# Reshaping a minibinder's interface, variant by variant

The target was 2-C-methyl-D-erythritol 4-phosphate cytidylyltransferase from Chitinophagaceae.

Target sequence: MDKIAIIVAAGSGTRMGSDIPKQFLPLKGKAVILHTIEAFIKAVPGIQIRLVLPPSMVAYGQSLIEGMPYQGQVTLINGGNSRFSSVASGLASVPENSLVAIHDGVRCLITPALINRCFEAAQAFGSAIPVTPVTDSLREVSVEGNHPTDAVSKALDRVNIRLVQTPQTFKTSLIQAAFSQQEQPGFTDEASVAEAAGKQVHLVEGDPENIKITRPVDLILAAAILDQRTAQDN

Starting minibinder sequence: GAKEALLAEIQMRTRDFAVQLEFLEEQTERYLAFRDEVENDGEATEEDFEEVDFFLFFLIQLAAMIRGKGEEIIRLKREYAR

A model of the two together, with the target as the first chain:
């Protein structure tokens, strides 16, 4: 089966002007999103990539891709008002008889090994959702205020809880059918969309280094991880 | 020959530098609007102010990268002038 990646970097837009284009943060002299793209190229040479960006950022994204050896493998897609609509836009042009990996553009430390593990599991089982164990203690709070300290809390047992990562990888026909549903508030990721369509998802072992860049400290950590990988690649 | 290849590289890098400066200018305008929105919102949270600070951090990182690109252009122009 052909392998396709949808890289989602369209933002959430919860407040006017609040969408920092974190996918374009420089990391080791290169935008975060280029590290992400290059990881997929390394994992699957010849992979076709749908890069989903805010419409206002598509021209800038094109300028970063232009001239790269892989520019013919990257198709820029206008994102929508939500993750659901942005993923739907990316899925629209993906061949039905393929495997599709749906990945956060700001998870630039994704490894070829994890990418390939996800594709193999999706081919075998229909889906692959990378997860990691929870290492910190958890508290459940009531949803009555805007502050975490406003509510009653209790300990949650972390043994059976997992943190979800991307790439969330599927047989394309399965996930395309699931995305024909109406968007619902409970859709937090592609796995939740698939489950709402009655599909049981298959979990795979994720990678603690497969972090999102969401805060300045994450960029420092990402740079250090990349330095470590360069030192070991000889 | 080599002088013509060097000039072409300088021209390409100068066009890229201009694209990056335009992007920085656009993102700076967005930052100022967002900062003003949060500062004037009586219901703004600590997380909102942290996000404003992160947007400024983004601009600082982008500006540092652009400065490096400009310094490389200057270096290449000195080489070309020899």
């Amino acid at each position: 089966m052909d392998k396709i990646a949808i890289i989602v970097a369209a933002g959430s837009g919860t407040r006017m002007g609040s969408d920092i284009p974190k996918q374009f943060l420089p990391l080791k002299g290169k935008a975060v999103i280029l590290h992400t793209i290059e990881a997929f190229i390394k994992a699957v040479p010849g992979i076709q990539i749908r890069l989903v960006l805010p419409p206002s950022m598509v021209a800038y994204g094109q300028s970063l891709i232009e001239g790269m050896p892989y520019q013919g493998q990257v198709t820029l897609i206008n994102g929508g008002n939500s993750r659901f609509s942005s993923v739907a836009s990316g899925l629209a042009s993906v061949p039905e008889n393929s495997l599709v990996a749906i990945h956060d553009g700001v998870r630039c430390l994704i490894t070829p090994a994890l990418i390939n593990r996800c594709f193999e599991a999706a081919q075998a089982f229909g889906s692959a959702i990378p997860v990691t164990p929870v290492t910190d203690s958890l508290r459940e709070v009531s949803v009555e205020g805007n502050h975490p300290t406003d509510a009653v809390s209790k300990a949650l047992d972390r043994v059976n809880i997992r943190l979800v990562q991307t790439p969330q990888t599927f047989k394309t026909s399965l996930i395309q059918a699931a995305f024909s549903q109406q968007e619902q508030p409970g859709f937090t990721d592609e796995a939740s969309v698939a489950e709402a369509a009655g599909k049981q998802v298959h979990l795979v072992e994720g990678d603690p280094e497969n972090i999102k860049i969401t805060r300045p400290v994450d960029l420092i950590l990402a740079a250090a991880i990349l330095d470590q990988r360069t030192a070991q690649d000889n | 020959g080599a002088k013509e290849a060097l000039l072409a590289e300088i021209q390409m890098r100068t066009r890229d530098f201009a694209v990056q400066l335009e992007f920085l200018e656009e993102q700076t305008e967005r930052y100022l609007a967002f900062r003003d929105e949060v500062e004037n919102d009586g219901e703004a949270t600590e997380e909102d102010f942290e996000e404003v600070d992160f947007f400024l951090f983004f601009l600082i990182q982008l500006a540092a990268m652009i400065r490096g690109k400009g310094e490389e252009i200057i270096r290449l122009k000195r080489e070309y002038a020899r």

All structures and binding outcomes here were predicted from computed models, not measured.

## 1. Positions 23 and 54

The first variant changed the binder's phenylalanine 23 to tyrosine and phenylalanine 54 to lysine. Phe23, on helix 1, had rested against target Phe24, Met57 and Tyr60. Phe54, on helix 2, had nestled among target Ile20, Lys22, Leu25, Thr214, Arg215 and Pro216.

Following these mutations, the complex was predicted to be far less stable, so the start remained the running best. No reliable pose emerged. Lysine probably suited neither the greasy nor the positively charged neighbours of position 54, though tyrosine's hydroxyl may also have hurt.

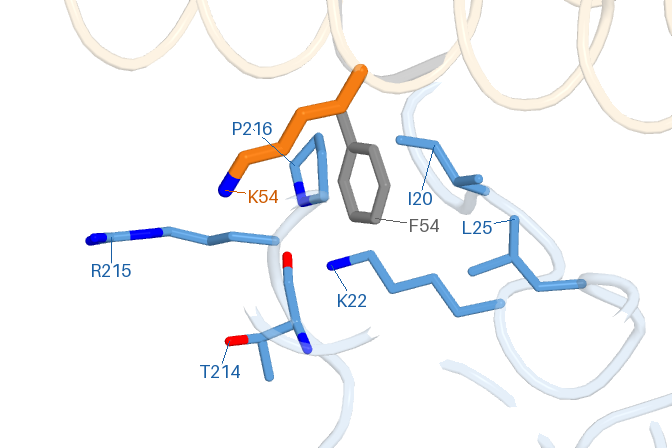
Phenylalanine 54 (gray) to lysine (orange), laid onto the earlier pose, with target residues including Ile20, Lys22 and Arg215 in blue. The close-ups each come from a single predicted structure, whose polar contacts are dashed; a bond that most other predictions lack is treated as absent in the text.

## 2. Positions 23 and 55

Binder phenylalanine 23 went to leucine and phenylalanine 55 to alanine. Phe23 had met target Phe24, Met57 and Tyr60, while Phe55, on helix 2, had covered the target's loop residues Ile20 and Pro21.

In terms of predicted binding, the pair was a large step backward from the running best. Leu23 kept only target Tyr60, and Ala55 only Ile20. Shrinking both side chains likely buried less nonpolar surface, and a new salt bridge from binder Arg15 to target Glu66 did not compensate.

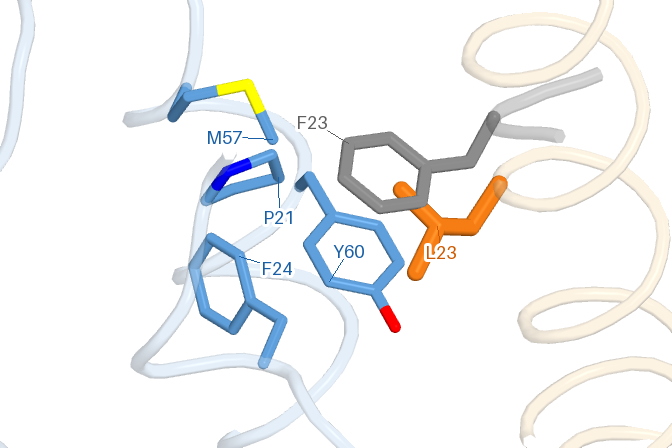
Phenylalanine 23 to leucine, beside target Pro21, Phe24, Met57 and Tyr60.

## 3. Positions 23 and 34

Phenylalanine 23 to leucine returned, now with phenylalanine 34 to leucine. Farther along binder helix 1, Phe34 had lain against target Gly17 and Ser18.

The modelled interaction lost much of its strength against the running best. Leu23 again reached only target Tyr60, and Leu34 only Ser18. Leucine is hydrophobic too, so the missing ingredient may have been the reach and flat face of a ring.

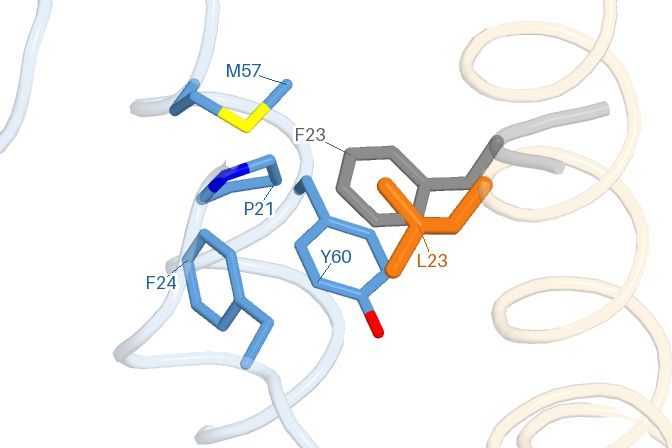
Phenylalanine 23 to leucine, facing target Phe24, Met57 and Tyr60.

## 4. Positions 23 and 51

Next came phenylalanine 23 to lysine, opposite the target's Phe24 patch, and glutamate 51 to glycine. Glu51, on binder helix 2, had leaned on target Ile20.

With these mutations, the computed complex was far less stable than the running best, and the binder could not be placed with confidence. Burying a charge is costly and glycine tends to loosen helices, so either could have been responsible.

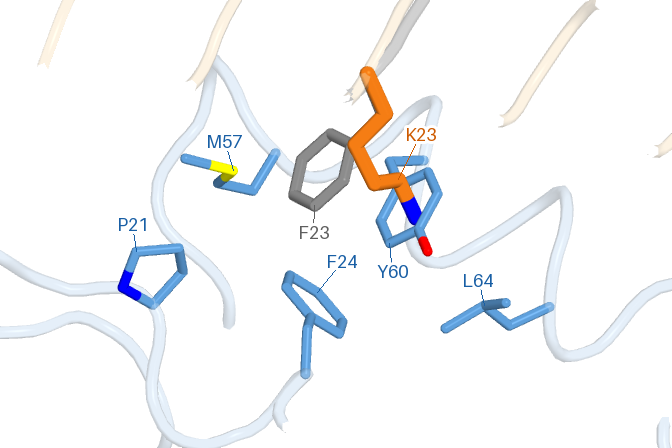
Phenylalanine 23 to lysine, laid onto the earlier pose near target Phe24, Met57, Tyr60 and Leu64.

## 5. Positions 37 and 55

This variant took binder glutamate 37 to tyrosine and phenylalanine 55 to tyrosine. Glu37, on helix 1, had touched target Met16, and Phe55 had touched Ile20 and Pro21.

For predicted binding, this was neither a gain nor a loss, and the running best stayed. Tyr37 only grazed target Met16, while Tyr55 held on to Ile20. Binder Gln20 and Arg30 lost their hydrogen bonds to the target, but binder Met12 and Asp16 gained contacts, perhaps balancing the trade.

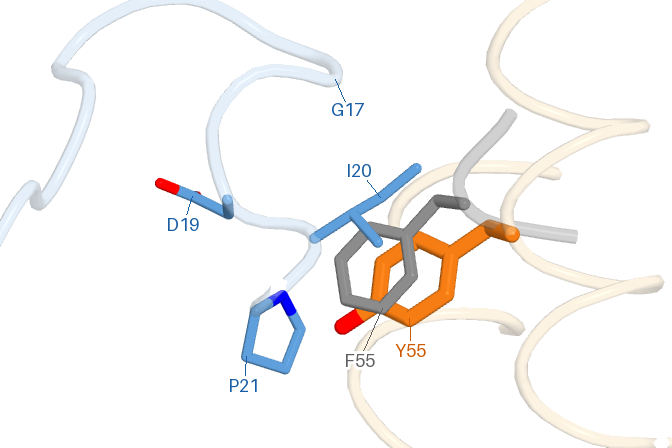
Phenylalanine 55 to tyrosine, beside target Asp19, Ile20 and Pro21.

## 6. Positions 23 and 61

The binder's phenylalanine 23 was changed to serine and glutamine 61 to tryptophan. Gln61, on helix 2, had sat against target Leu25 and Pro26, just along the loop from Phe23's partner, Phe24.

The predicted interaction weakened sharply against the running best, leaving no trustworthy pose. Small, polar serine probably could not stand in for the ring, and bulky tryptophan may have crowded the target loop.

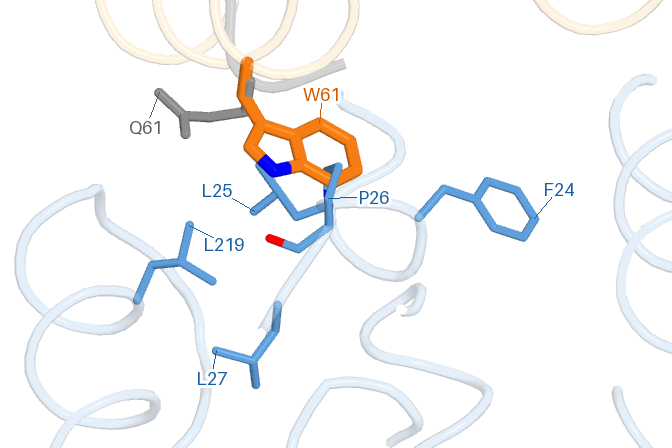
Glutamine 61 to tryptophan, laid onto the earlier pose near target Leu25, Pro26 and Leu219.

## 7. Positions 23 and 58

Here the mutations were phenylalanine 23 to aspartate and phenylalanine 58 to tryptophan. Both binder rings had touched target Phe24, and Phe58, on helix 2, had also met Ile20, Pro21 and Leu25.

Afterward, the complex was expected to be far less stable than the running best. Its geometry was too uncertain to read contacts from, but a carboxylate facing a hydrophobic patch was a plausible cause.

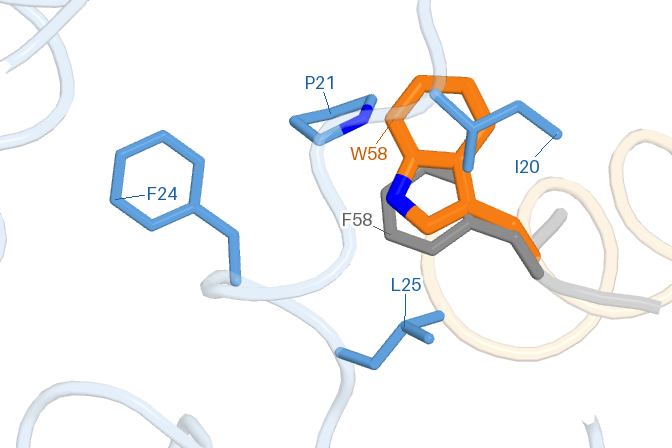
Phenylalanine 58 to tryptophan, with target Ile20, Pro21, Phe24 and Leu25.

## 8. Positions 23 and 30

On binder helix 1, phenylalanine 23 went to methionine and arginine 30 to histidine. Phe23 had occupied the target's Phe24 patch, and Arg30 had hydrogen-bonded to the backbone of target Asp19.

In predicted binding, this was a step backward from the running best. Met23 reached target Pro21, Met57 and Tyr60 but missed Phe24, and the shorter His30 lost the hydrogen bond, merely brushing Gly17. Flexible, nonpolar methionine may have partly replaced the ring, softening the loss.

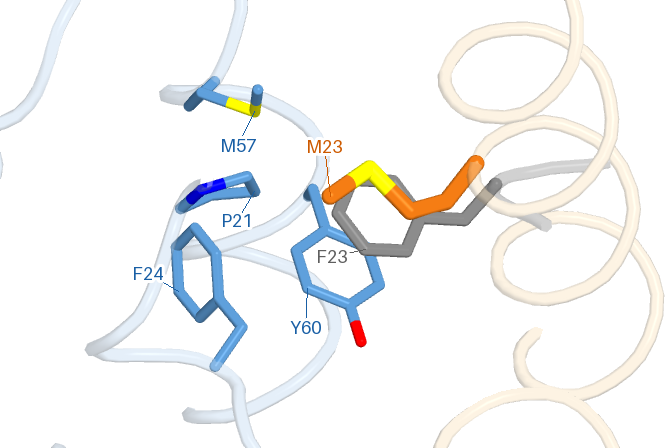
Phenylalanine 23 to methionine, among target Pro21, Phe24, Met57 and Tyr60.

## 9. Positions 19 and 65

This variant changed binder valine 19 to isoleucine and methionine 65 to phenylalanine. Val19, on helix 1, had scarcely reached target Tyr60 and Ser63, while Met65, on helix 2, had rested on Pro26.

The modelled interaction gained strength, and the variant became the running best, with both mutations carried forward. Ile19 settled against target Tyr60 and Ser63, and Phe65 covered Pro26 and Gly29. Either larger side chain may have filled spare room at the interface.

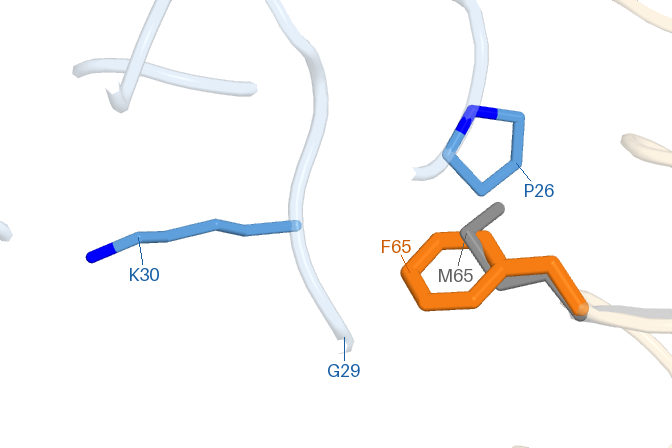
Methionine 65 to phenylalanine, beside target Pro26, Gly29 and Lys30.

## 10. Positions 34 and 65

Binder phenylalanine 34 went to leucine and phenylalanine 65 to arginine. In the new running best, Phe34 had lain along target Arg15, Gly17 and Ser18, and Phe65 over Pro26 and Gly29.

Following these mutations, the predicted complex was far less stable. Leu34 only skimmed target Arg15 and Ser18, while Arg65 hydrogen-bonded to target Tyr60 and the backbone of Phe24. Those polar bonds apparently could not repay the lost ring packing.

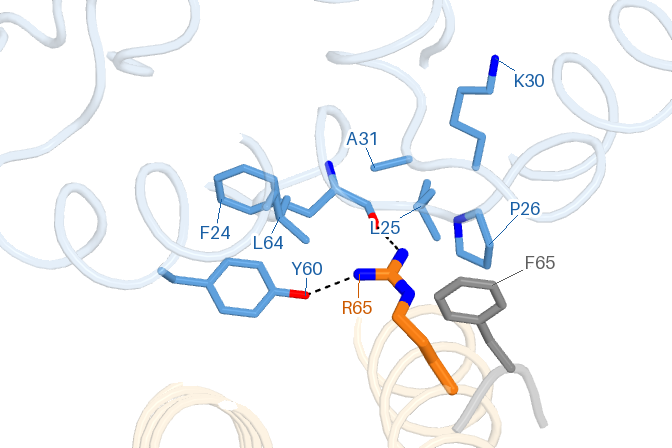
Phenylalanine 65 to arginine, near target Phe24, Pro26 and Tyr60.

## 11. Positions 34 and 65

The same binder rings, over target Gly17 and Pro26 respectively, were changed again: phenylalanine 34 to tyrosine and phenylalanine 65 to threonine.

In terms of computed binding, the pair was a step down from the running best. Tyr34 preserved the old ring's contacts, whereas Thr65 hardly reached target Pro26. That made the short threonine the likelier cause, although it was not tested alone.

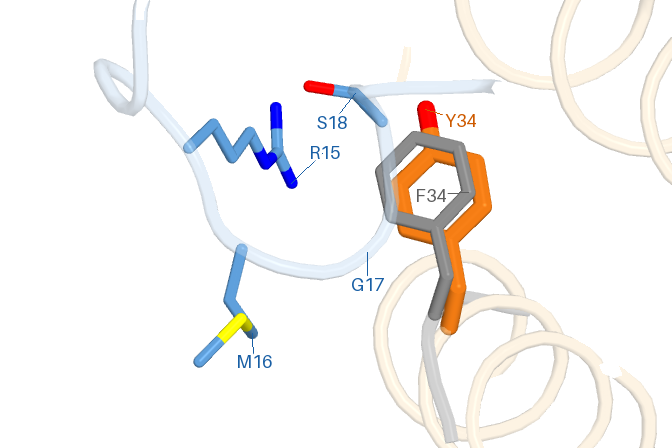
Phenylalanine 34 to tyrosine, along target Arg15, Met16, Gly17 and Ser18.

## 12. Positions 38 and 48

Next were valine 38 to glycine on binder helix 1 and aspartate 48 to isoleucine on helix 2. Val38 had lightly touched target Arg15, with which Asp48 had formed a salt bridge.

The interaction was predicted to lose strength against the running best. Neither new residue kept a steady hold on the target. Removing the charge pair probably mattered, and glycine may also have frayed its helix.

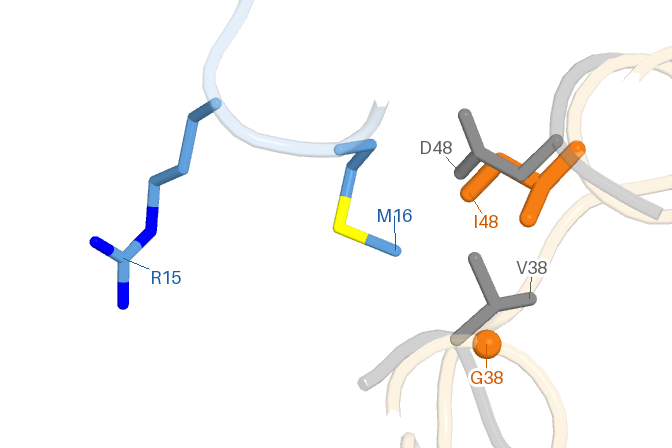
Valine 38 to glycine and aspartate 48 to isoleucine, near target Arg15 and Met16.

## 13. Positions 23 and 34

Binder phenylalanine 23 was changed to isoleucine and phenylalanine 34 to threonine. In the running best, Phe23 had met target Phe24 and Tyr60, and Phe34 had met Arg15, Gly17 and Ser18.

With these mutations, the modelled complex was much less stable. The binder shifted, putting Ile23 against target Met57, Ala59 and Tyr60 and leaving Thr34 in faint contact with Gly17. The rings together may have held helix 1 in register.

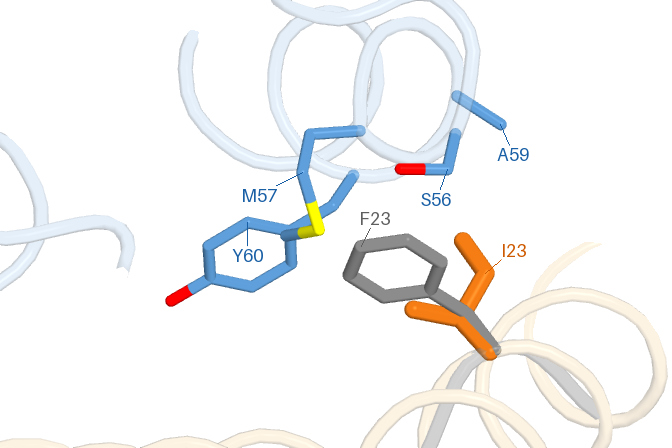
Phenylalanine 23 to isoleucine, with the old binder laid onto the new pose, beside target Met57, Ala59 and Tyr60.

## 14. Positions 58 and 65

On binder helix 2, phenylalanine 58 went to leucine and phenylalanine 65 back to methionine. Phe58 had contacted target Ile20, Pro21, Phe24 and Leu25, and Phe65 had contacted Pro26 and Gly29.

For expected binding, this was neither a gain nor a loss, so the running best stood. Leu58 gave up only target Phe24, and Met65 only Gly29. Smaller hydrophobic side chains seemed to preserve enough packing here.

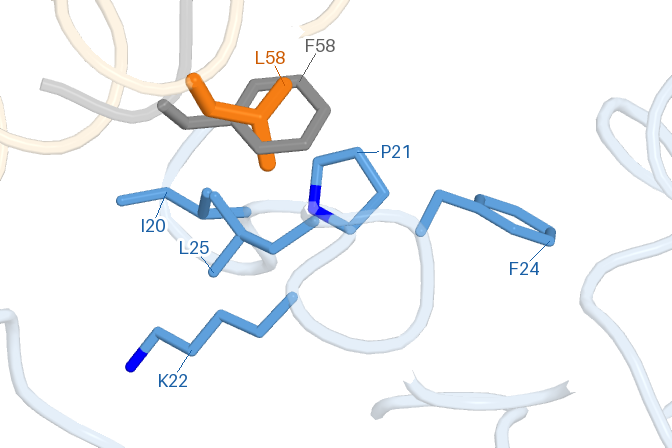
Phenylalanine 58 to leucine, among target Ile20, Pro21, Phe24 and Leu25.

## 15. Positions 17 and 65

This variant combined phenylalanine 17 to leucine with phenylalanine 65 to glutamate. Phe17, on binder helix 1, had made no lasting target contact, while Phe65 had covered target Pro26 and Gly29.

The predicted interaction roughly kept the strength of the running best, and neither mutation was retained. Leu17 stayed off the interface, and Glu65 still lay against target Pro26. Glutamate's methylene groups may have supplied contact that threonine was too short to make.

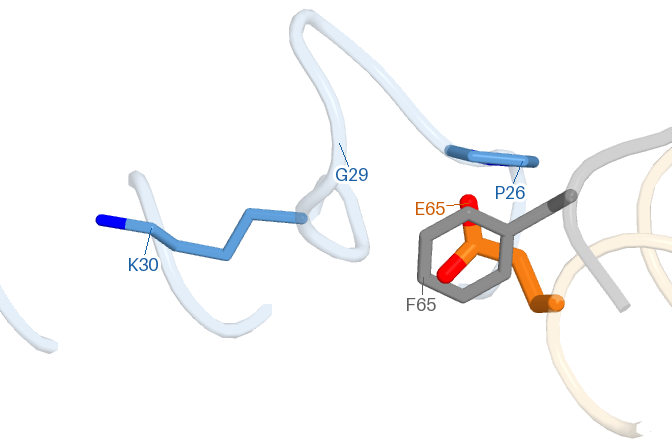
Phenylalanine 65 to glutamate, beside target Pro26, Gly29 and Lys30.

## 16. Positions 19 and 82

Binder isoleucine 19 went back to valine, and arginine 82 to glutamine. Ile19 had pressed on target Tyr60 and Ser63, while Arg82, at the binder's tail, had no steady partner on the target.

Following these mutations, the complex was predicted to be more stable, and both passed into a new running best. Val19 met target Ala59 and Ser63, binder Met12 gained target Glu66 and Gly67, and binder Asp16 gained Ser63. Helix 1 may have seated better, but similar contacts had appeared in variants that did not improve, so they do not fully explain the gain.

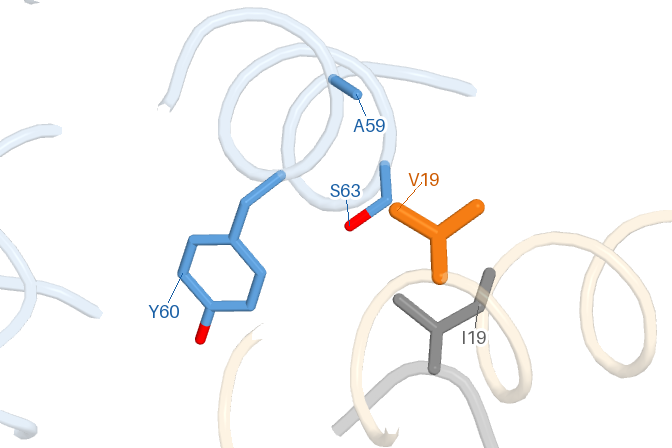
Isoleucine 19 to valine, facing target Ala59, Tyr60 and Ser63.

## 17. Positions 34 and 58

Binder phenylalanine 34 was changed to leucine and phenylalanine 58 to tryptophan. Phe34 had rested on target Gly17 and Ser18, and Phe58 on Ile20, Pro21, Phe24 and Leu25.

In terms of predicted binding, this was a step backward from the running best. Leu34 kept only target Ser18. Trp58 hydrogen-bonded to the backbone of target Pro21 but lost Phe24, and binder Phe54 and Phe57 both left target Leu25. The bigger ring may have displaced its neighbours, adding to thinner packing at position 34.

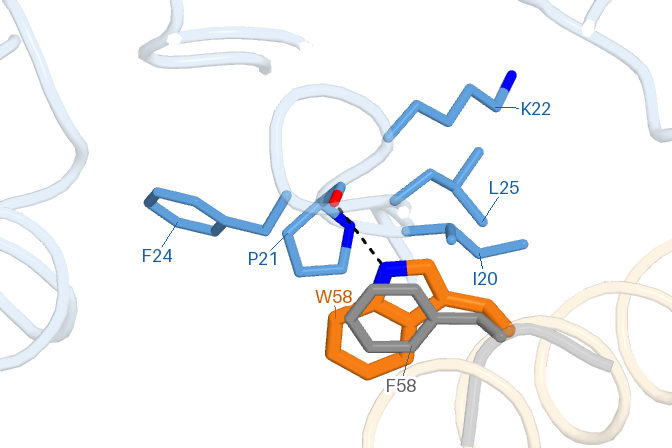
Phenylalanine 58 to tryptophan, beside target Ile20, Pro21, Phe24 and Leu25.

## The best design and what this target wants

Variant 16 ranked highest, with predicted binding far better than the start's. It differed from the start only by methionine 65 to phenylalanine and arginine 82 to glutamine, neither of which was tested alone.

Final sequence: GAKEALLAEIQMRTRDFAVQLEFLEEQTERYLAFRDEVENDGEATEEDFEEVDFFLFFLIQLAAFIRGKGEEIIRLKREYAQ

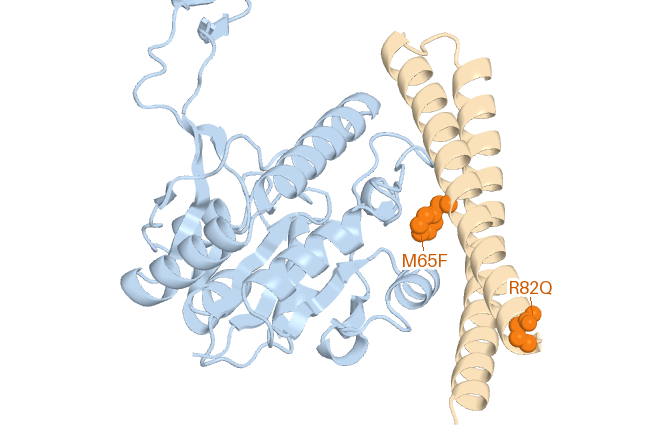
The whole final complex, with the target pale blue, the binder pale orange and the side chains that differ from the start as orange spheres.

The predictions favor a broad hydrophobic face against the target loop from Arg15 to Pro26 and the helix bearing Tyr60. Because mutations came in pairs, the preferences at single positions are inferences.

On binder helix 1, they favor phenylalanine at 23, against target Phe24, Met57 and Tyr60, and an aromatic ring at 34, over Gly17 and Ser18. Every variant that replaced either phenylalanine ranked lower, although Tyr34 kept its contacts. On helix 2, Phe54 and Phe57 bridge target Leu25 and Pro216 and look worth keeping, though Phe57 was never varied. Other binder positions appear more forgiving: phenylalanine or tyrosine at 55, phenylalanine or leucine at 58, and at 65 a side chain that lies against target Pro26.

Around this core, the models favor keeping binder Asp48 paired with target Arg15, and possibly binder Arg30 on the backbone of target Asp19. They argue against charges at binder positions 23 and 54, small side chains in place of the interface rings, tryptophan at 58 or 61, and glycine at the helical positions 38 and 51.